A leucine near the end of a helix, with a lysine on either side, lay at the centre of this site on an XRE family transcriptional regulator. A minibinder of 94 residues was modelled against it. All structures and binding outcomes described here were computed, and none was tested in an experiment.

Target sequence: MENVQLASRIRAFRKLKGLTQQELAAGTGISLAILGTIERGNRKVSEQELERIASVLNISVEEMQGK

Starting binder: PSPRIARPARDLVRLLRRAGFSPESTRVTARVLRRMDRVYRRYVLGEEVEPEEEDEEDDGDTVQAFIVVVEYVGRRLPPSMRREFLNIIRRAFQ

In silico complex, binder last:
Amino acid sequence: MENVQLASRIRAFRKLKGLTQQELAAGTGISLAILGTIERGNRKVSEQELERIASVLNISVEEMQGK
Amino acid sequence: PSPRIARPARDLVRLLRRAGFSPESTRVTARVLRRMDRVYRRYVLGEEVEPEEEDEEDDGDTVQAFIVVVEYVGRRLPPSMRREFLNIIRRAFQ
Repeated sequence: MENVQLASRIRAFRKLKGLTQQELAAGTGISLAILGTIERGNRKVSEQELERIASVLNISVEEMQGK
Repeated sequence: PSPRIARPARDLVRLLRRAGFSPESTRVTARVLRRMDRVYRRYVLGEEVEPEEEDEEDDGDTVQAFIVVVEYVGRRLPPSMRREFLNIIRRAFQ
């Protein structure tokens, strides 16, 4: 999956779950600045970051990736 | 609010409540459906759709949100309700 497509999916799932970027950043331990860069597609999401995001959103990594 | 989406949105809300979706997920899903209706009217039906204050969200973000919502909901419905869900979507966005 392209980084930009994954970034858009992360943002869409966050909004679906009703979280602000700040709330997701706090829950994942990812800084707000880095999370913003991830959601804009300007930074590759690490495997560990994706696992943390998926866990906070209660969505599997596979679903986040569209599998 | 467009009259063409009113019945699909009502049917969707009823379906999601029957399926046990949270009130928040239900409201977000309906909101995304209504935003997608605006995109559909503008680009598929060729209607002049007035700009919204929320127009900073581009149409690509709306389409991606719609795709995500359909996938999310569809995965969590039993087969008969999933068919009902997809029929609602298909009728709204021929």

That leucine, target Leu16, formed a nonpolar patch with Ala12 and Phe13. Binder Val28, in helix 2, and Tyr72, in helix 3, both rested on the leucine. Also in helix 3, Val68 covered target Arg9, Ala12 and Phe13, and Gln64 lay against target Ser8. Salt bridges joined binder Glu71 to target Arg9, and binder Arg75 and Arg76 to target Glu63. Each mutant was made from and compared with the incumbent, the best design up to that point.

## Mutant 1: R14P+V28D

With R14P+V28D, predicted affinity fell sharply, and the starting design remained the incumbent. Binder Arg14, in helix 1, had made no lasting target contact, whereas Val28 had rested on target Leu16. The mutant could not be placed reliably on the target. A carboxylate beside a leucine may have been costly, or proline may have disrupted helix 1, but the two effects could not be separated.

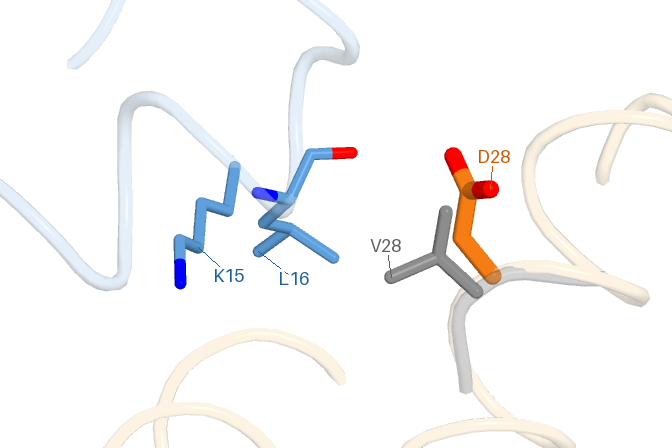
V28D laid onto the earlier design's pose, with the old side chain gray, the new one orange, and target Lys15 and Leu16 blue. Dashes in these pictures mark polar contacts in a single prediction; the text counts only contacts that most of the models share.

## Mutant 2: Y72H

The swap Y72H was predicted to impair binding severely and was dropped. Binder Tyr72 had leaned on target Leu16 from helix 3, and with histidine there, no dependable complex emerged. The smaller, more polar ring probably covered the leucine less well.

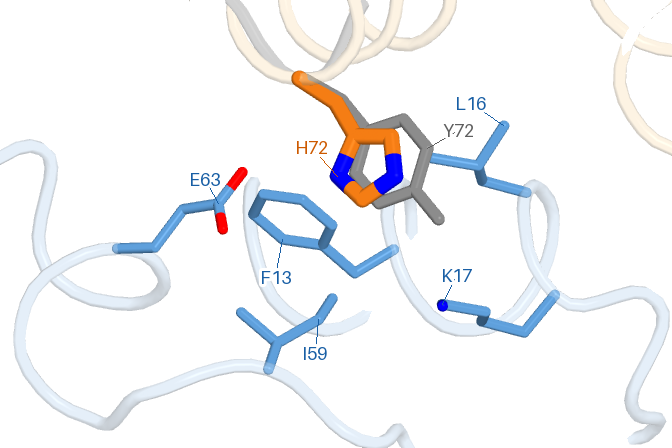
Y72H among target Phe13, Leu16, Lys17, Ile59 and Glu63.

## Mutant 3: Q64Y+Y72L

Predicted binding was much weaker for Q64Y+Y72L, so neither swap was kept. Binder Gln64 had met target Ser8 and Tyr72 had met target Leu16, but the mutant's position was uncertain. Leucine is nonpolar yet lacks tyrosine's reach and hydroxyl, which may have mattered at 72, although the new ring at 64 could also have been responsible.

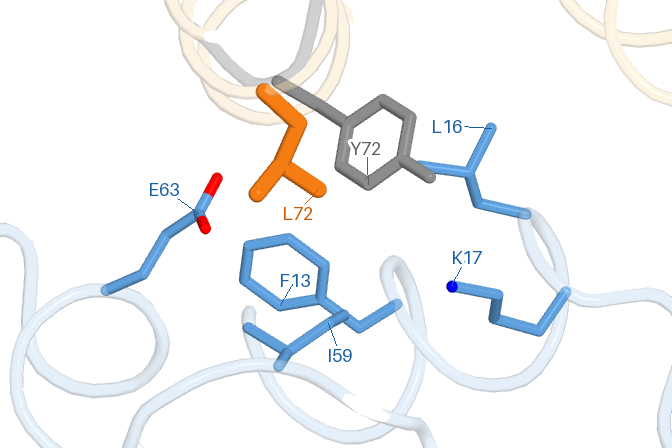
Y72L superposed on the earlier design's pose, near target Phe13, Leu16, Lys17, Ile59 and Glu63.

## Mutant 4: E57Q

E57Q left predicted affinity about the same, and the incumbent stayed. Glu57, in a binder loop, had only brushed target Lys15, and glutamine made no consistent contact. The negative charge apparently contributed little at this edge of the site.

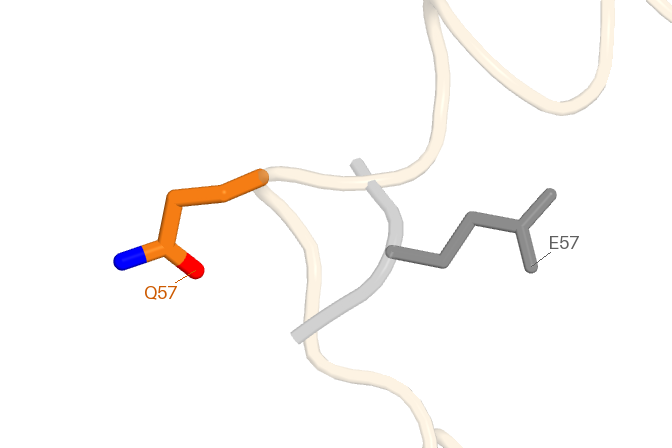
E57Q with the old binder laid onto the new pose and no target residue close enough to draw.

## Mutant 5: V28N+Q64E

Predicted affinity decreased with V28N+Q64E, and the pair was set aside. Binder Asn28 stayed against target Leu16, as valine had, and added a hydrogen bond to its backbone. Glu64, however, scarcely reached target Ser8, where glutamine had sat snugly, and binder Arg75 lost its packing against target Glu63. Those losses along helix 3 may have outweighed the new bond, though neither swap was tried alone.

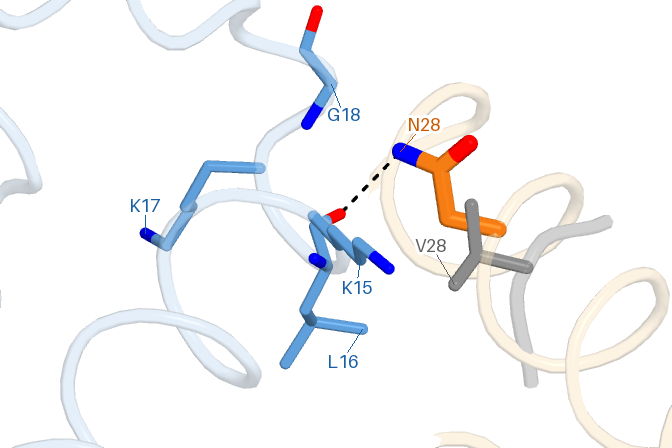
V28N beside target Lys15, Leu16, Lys17 and Gly18.

## Mutant 6: V68K

V68K brought a large fall in predicted affinity and was discarded. Binder Val68 had nestled among target Arg9, Ala12 and Phe13, and the lysine mutant had no trustworthy binding arrangement. Burying a charge on that nonpolar patch, next to a positive arginine, was probably too costly.

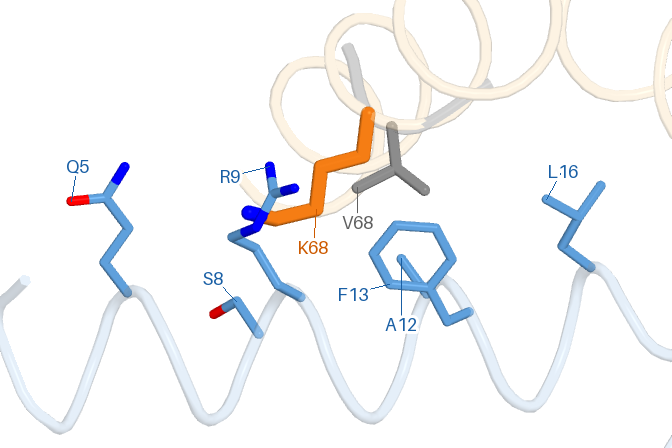
V68K laid onto the earlier design's pose, facing target Arg9, Ala12, Phe13 and their neighbours.

## Mutant 7: R75E

For R75E, predicted binding was far weaker, leaving the incumbent in place. From helix 3, binder Arg75 had lain against target Glu63, formed a salt bridge with it and hydrogen-bonded to the backbone of target Lys67. The glutamate mutant could not be positioned with confidence. Reversing the charge likely turned attraction to Glu63 into repulsion.

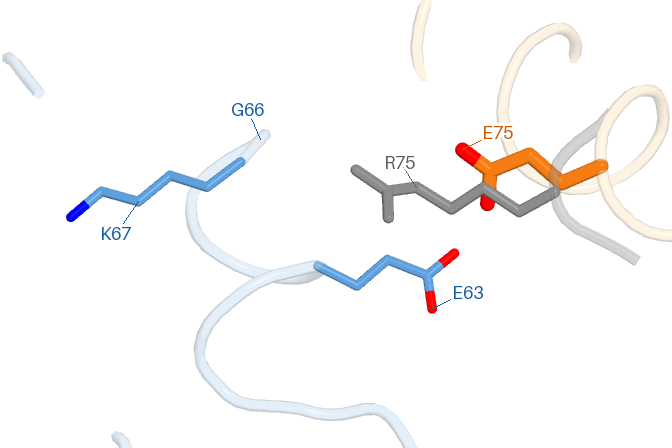
R75E near target Glu63, Gly66 and Lys67.

## Mutant 8: R75Y

R75Y was predicted to impair binding and was not carried forward. Binder Tyr75 only grazed target Glu63, and arginine's salt bridge and its bond to the target Lys67 backbone were gone. The penalty was smaller than with glutamate, consistent with losing an attraction without adding a repulsion.

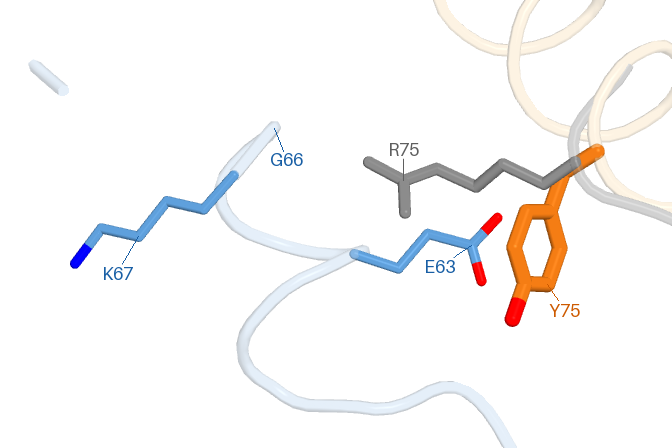
R75Y alongside target Glu63, Gly66 and Lys67.

## Mutant 9: Q64M

With Q64M, predicted affinity rose sharply, and this mutant became the incumbent. Binder Met64 lay against target Ser8 just as glutamine had, so the contacts did not explain the size of the gain. Methionine is similar in length but has no amide to strip of water, which may have suited a partly buried position. It also tends to favor helices.

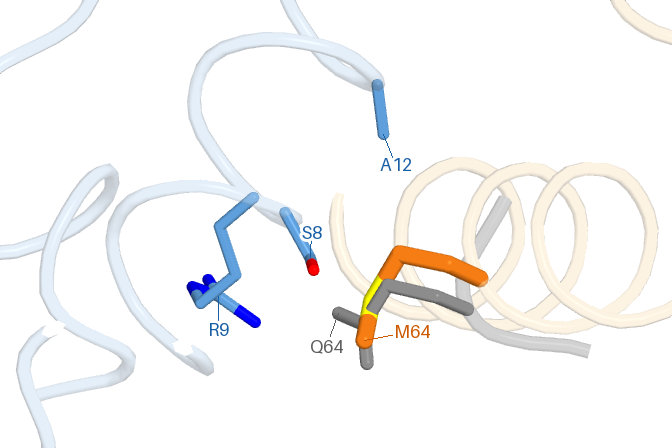
Q64M opposite target Ser8, Arg9 and Ala12.

## Mutant 10: E24V+E57D

Predicted affinity decreased greatly with E24V+E57D, and the Met64 incumbent was retained. Binder Glu24, in helix 2, had skimmed target Lys17 and Gly18, and Glu57 had skimmed target Lys15. No reliable placement was found for the mutant. Such faint contacts did not account for so large a loss, though removing an acid near this lysine-rich stretch, or destabilizing helix 2 with valine, might have contributed.

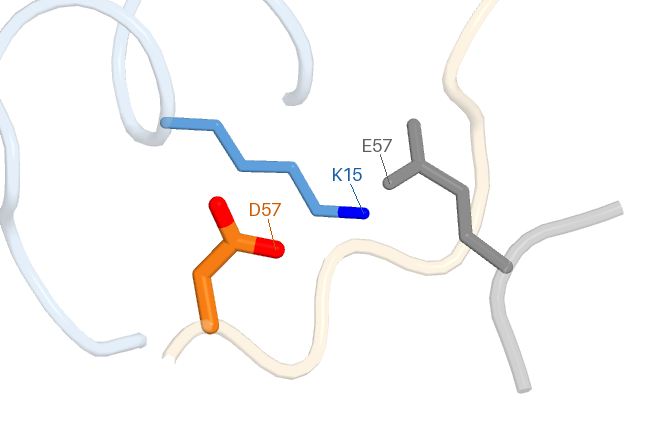
E57D superposed on the earlier design's pose, near target Lys15.

## Mutant 11: M64F+R75N

M64F+R75N made predicted binding much weaker and was rejected. In the incumbent, Met64 had contacted target Ser8, and Arg75 had engaged target Glu63 and Lys67. How the mutant sat was unclear. Short, neutral asparagine could not replace the salt bridge, which fitted the other losses at 75, but a rigid ring at 64 may have added to the damage.

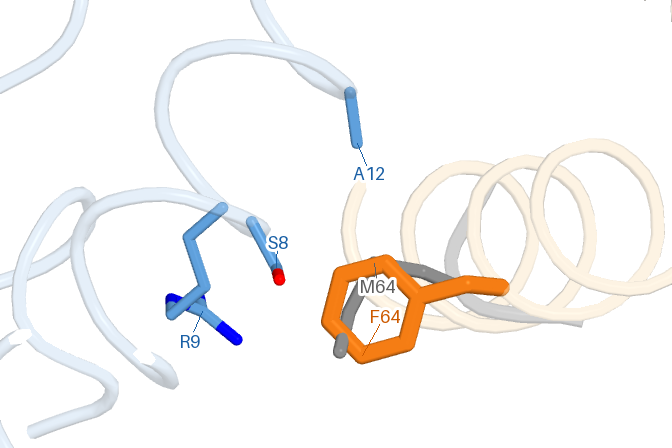
M64F facing target Ser8, Arg9 and Ala12.

## Mutant 12: P3R

Predicted binding was essentially unchanged by P3R, which was not adopted. Neither proline nor arginine at this helix 1 position held any regular contact with the target. Elsewhere, binder Glu24 settled against target Gly18 and binder Val68 against target Arg9, without evident benefit.

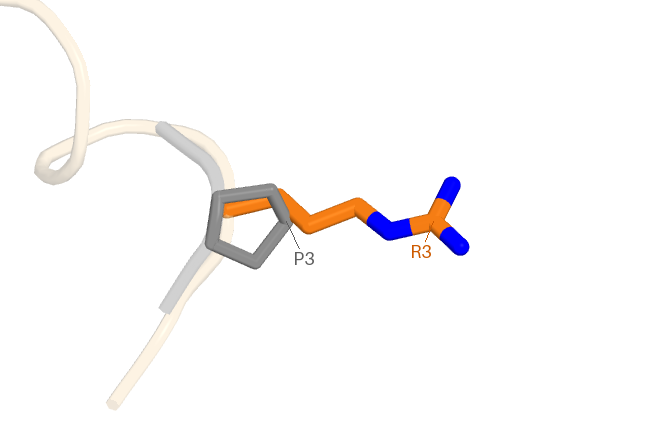
P3R, with no target residue near enough to be shown.

## Mutant 13: V28N+V69M

V28N+V69M was predicted to improve binding, and both swaps joined Met64 in the incumbent. Binder position 28 exchanged valine's packing on target Leu16 for a hydrogen bond to the backbone of target Lys17. In helix 3, Met69 reached onto Leu16, which Val69 had hardly touched, and binder Arg31 gained a hydrogen bond to the target Lys15 backbone.

Backbone carbonyls at the end of a helix often lack partners, so the longer methionine may have covered the leucine while asparagine served the backbone. V28N had been part of a losing pair with Q64E, which suggested that the accompanying swap mattered, but neither change here could be credited alone.

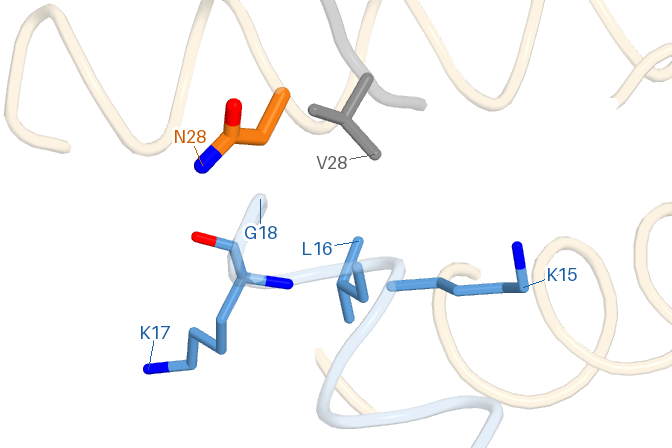
V28N next to target Lys15, Leu16, Lys17 and Gly18.

## Mutant 14: S25D+D59P

Predicted affinity increased with S25D+D59P, and the pair was carried forward. Binder Ser25, in helix 2, had lacked a steady partner, whereas Asp25 formed a salt bridge with target Lys17. Position 59, early in helix 3, stayed clear of the target as either residue. Binder Asn28 gained packing on target Lys17 and Val68 on target Leu16, while Met64 eased away from target Ser8. The new charge pair was a plausible cause, although proline might also have helped by stiffening the start of the helix.

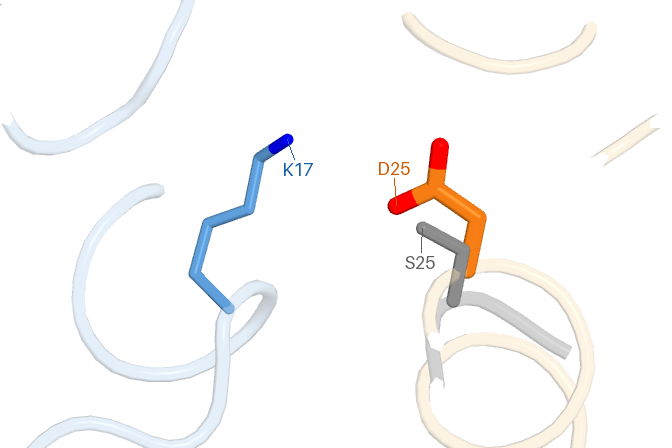
S25D beside target Lys17.

## Mutant 15: M64H+V68Y

With M64H+V68Y, predicted affinity fell steeply, and the incumbent stood. Binder His64, like methionine before it, only brushed target Ser8 and Ala12. Tyr68 kept valine's contacts with target Ala12 and Phe13 but met Arg9 instead of Leu16, and binder Asp61 no longer lay against target Arg11. The bulky ring may have propped helix 3 out of its close fit, though histidine's share was unknown.

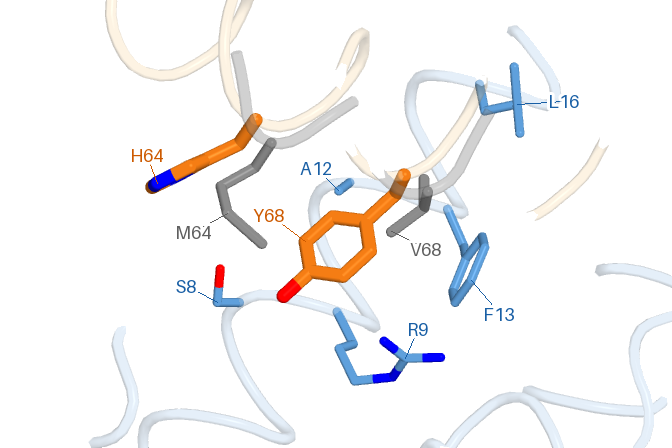
V68Y and M64H across from target Ser8, Arg9, Ala12, Phe13 and Leu16.

## Mutant 16: M64L+A65I

M64L+A65I left predicted affinity roughly level and was not kept. Binder Leu64 pressed on target Ser8 and Ala12, which methionine had only grazed. Its helix 3 neighbour Ile65 covered target Ala12, Lys15 and Leu16, where alanine had lightly touched the first two. Binder Asp61, however, lost its packing on target Arg11 and Lys15, so the gains and losses may have cancelled.

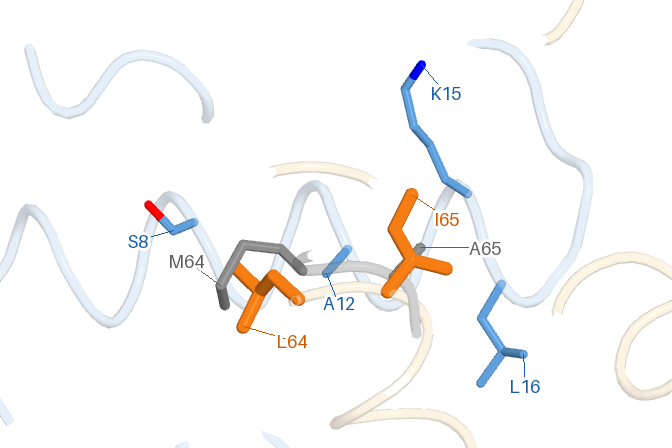
A65I and M64L with target Ser8, Ala12, Lys15 and Leu16.

## The best design and what the target favored

The best design was mutant 14, which carried S25D+V28N+D59P+Q64M+V69M. Its predicted binding was far stronger than that of the start, and its interface was modelled with confidence.

Final binder: PSPRIARPARDLVRLLRRAGFSPEDTRNTARVLRRMDRVYRRYVLGEEVEPEEEDEEDPGDTVMAFIVMVEYVGRRLPPSMRREFLNIIRRAFQ

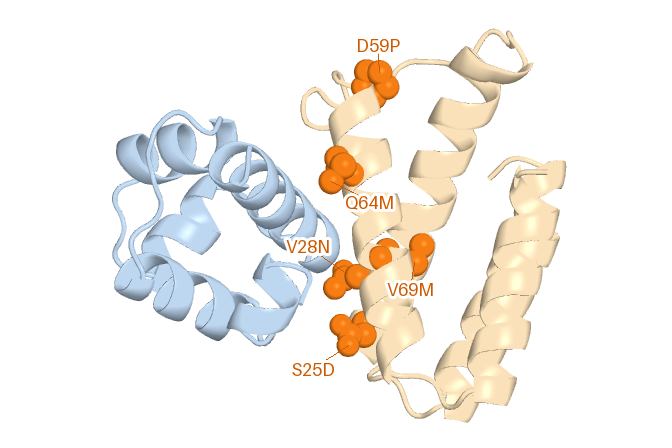
The whole final complex, with the target pale blue, the binder pale orange and the side chains that differ from the start as orange spheres.

The predictions favored a close nonpolar cover over target Leu16, supplied by binder Val32, Val68, Met69 and Tyr72. Compact valine suited position 68, over target Ala12 and Phe13. Tyrosine suited 72, where it also reached target Phe13 and Ile59 and hydrogen-bonded to Lys17. At binder position 64, methionine gave the only gain traceable to a single swap, and leucine was tolerated alongside A65I.

Around that core, the preferred design matched the target's charges, with binder Asp25, Asp61 and Glu71 facing target Lys17, Arg11 and Arg9 respectively, and binder Arg75 and Arg76 facing target Glu63. Binder Arg31 bonded to the backbone of target Lys15 and Leu16, while Asn28 rested on target Lys17.

The predictions disfavored lysine at binder position 68, histidine at 72 and every replacement tried for Arg75. Aromatic rings at 64 or 68, leucine at 72, R14P+V28D and E24V+E57D also fared poorly, though that evidence came only from paired swaps.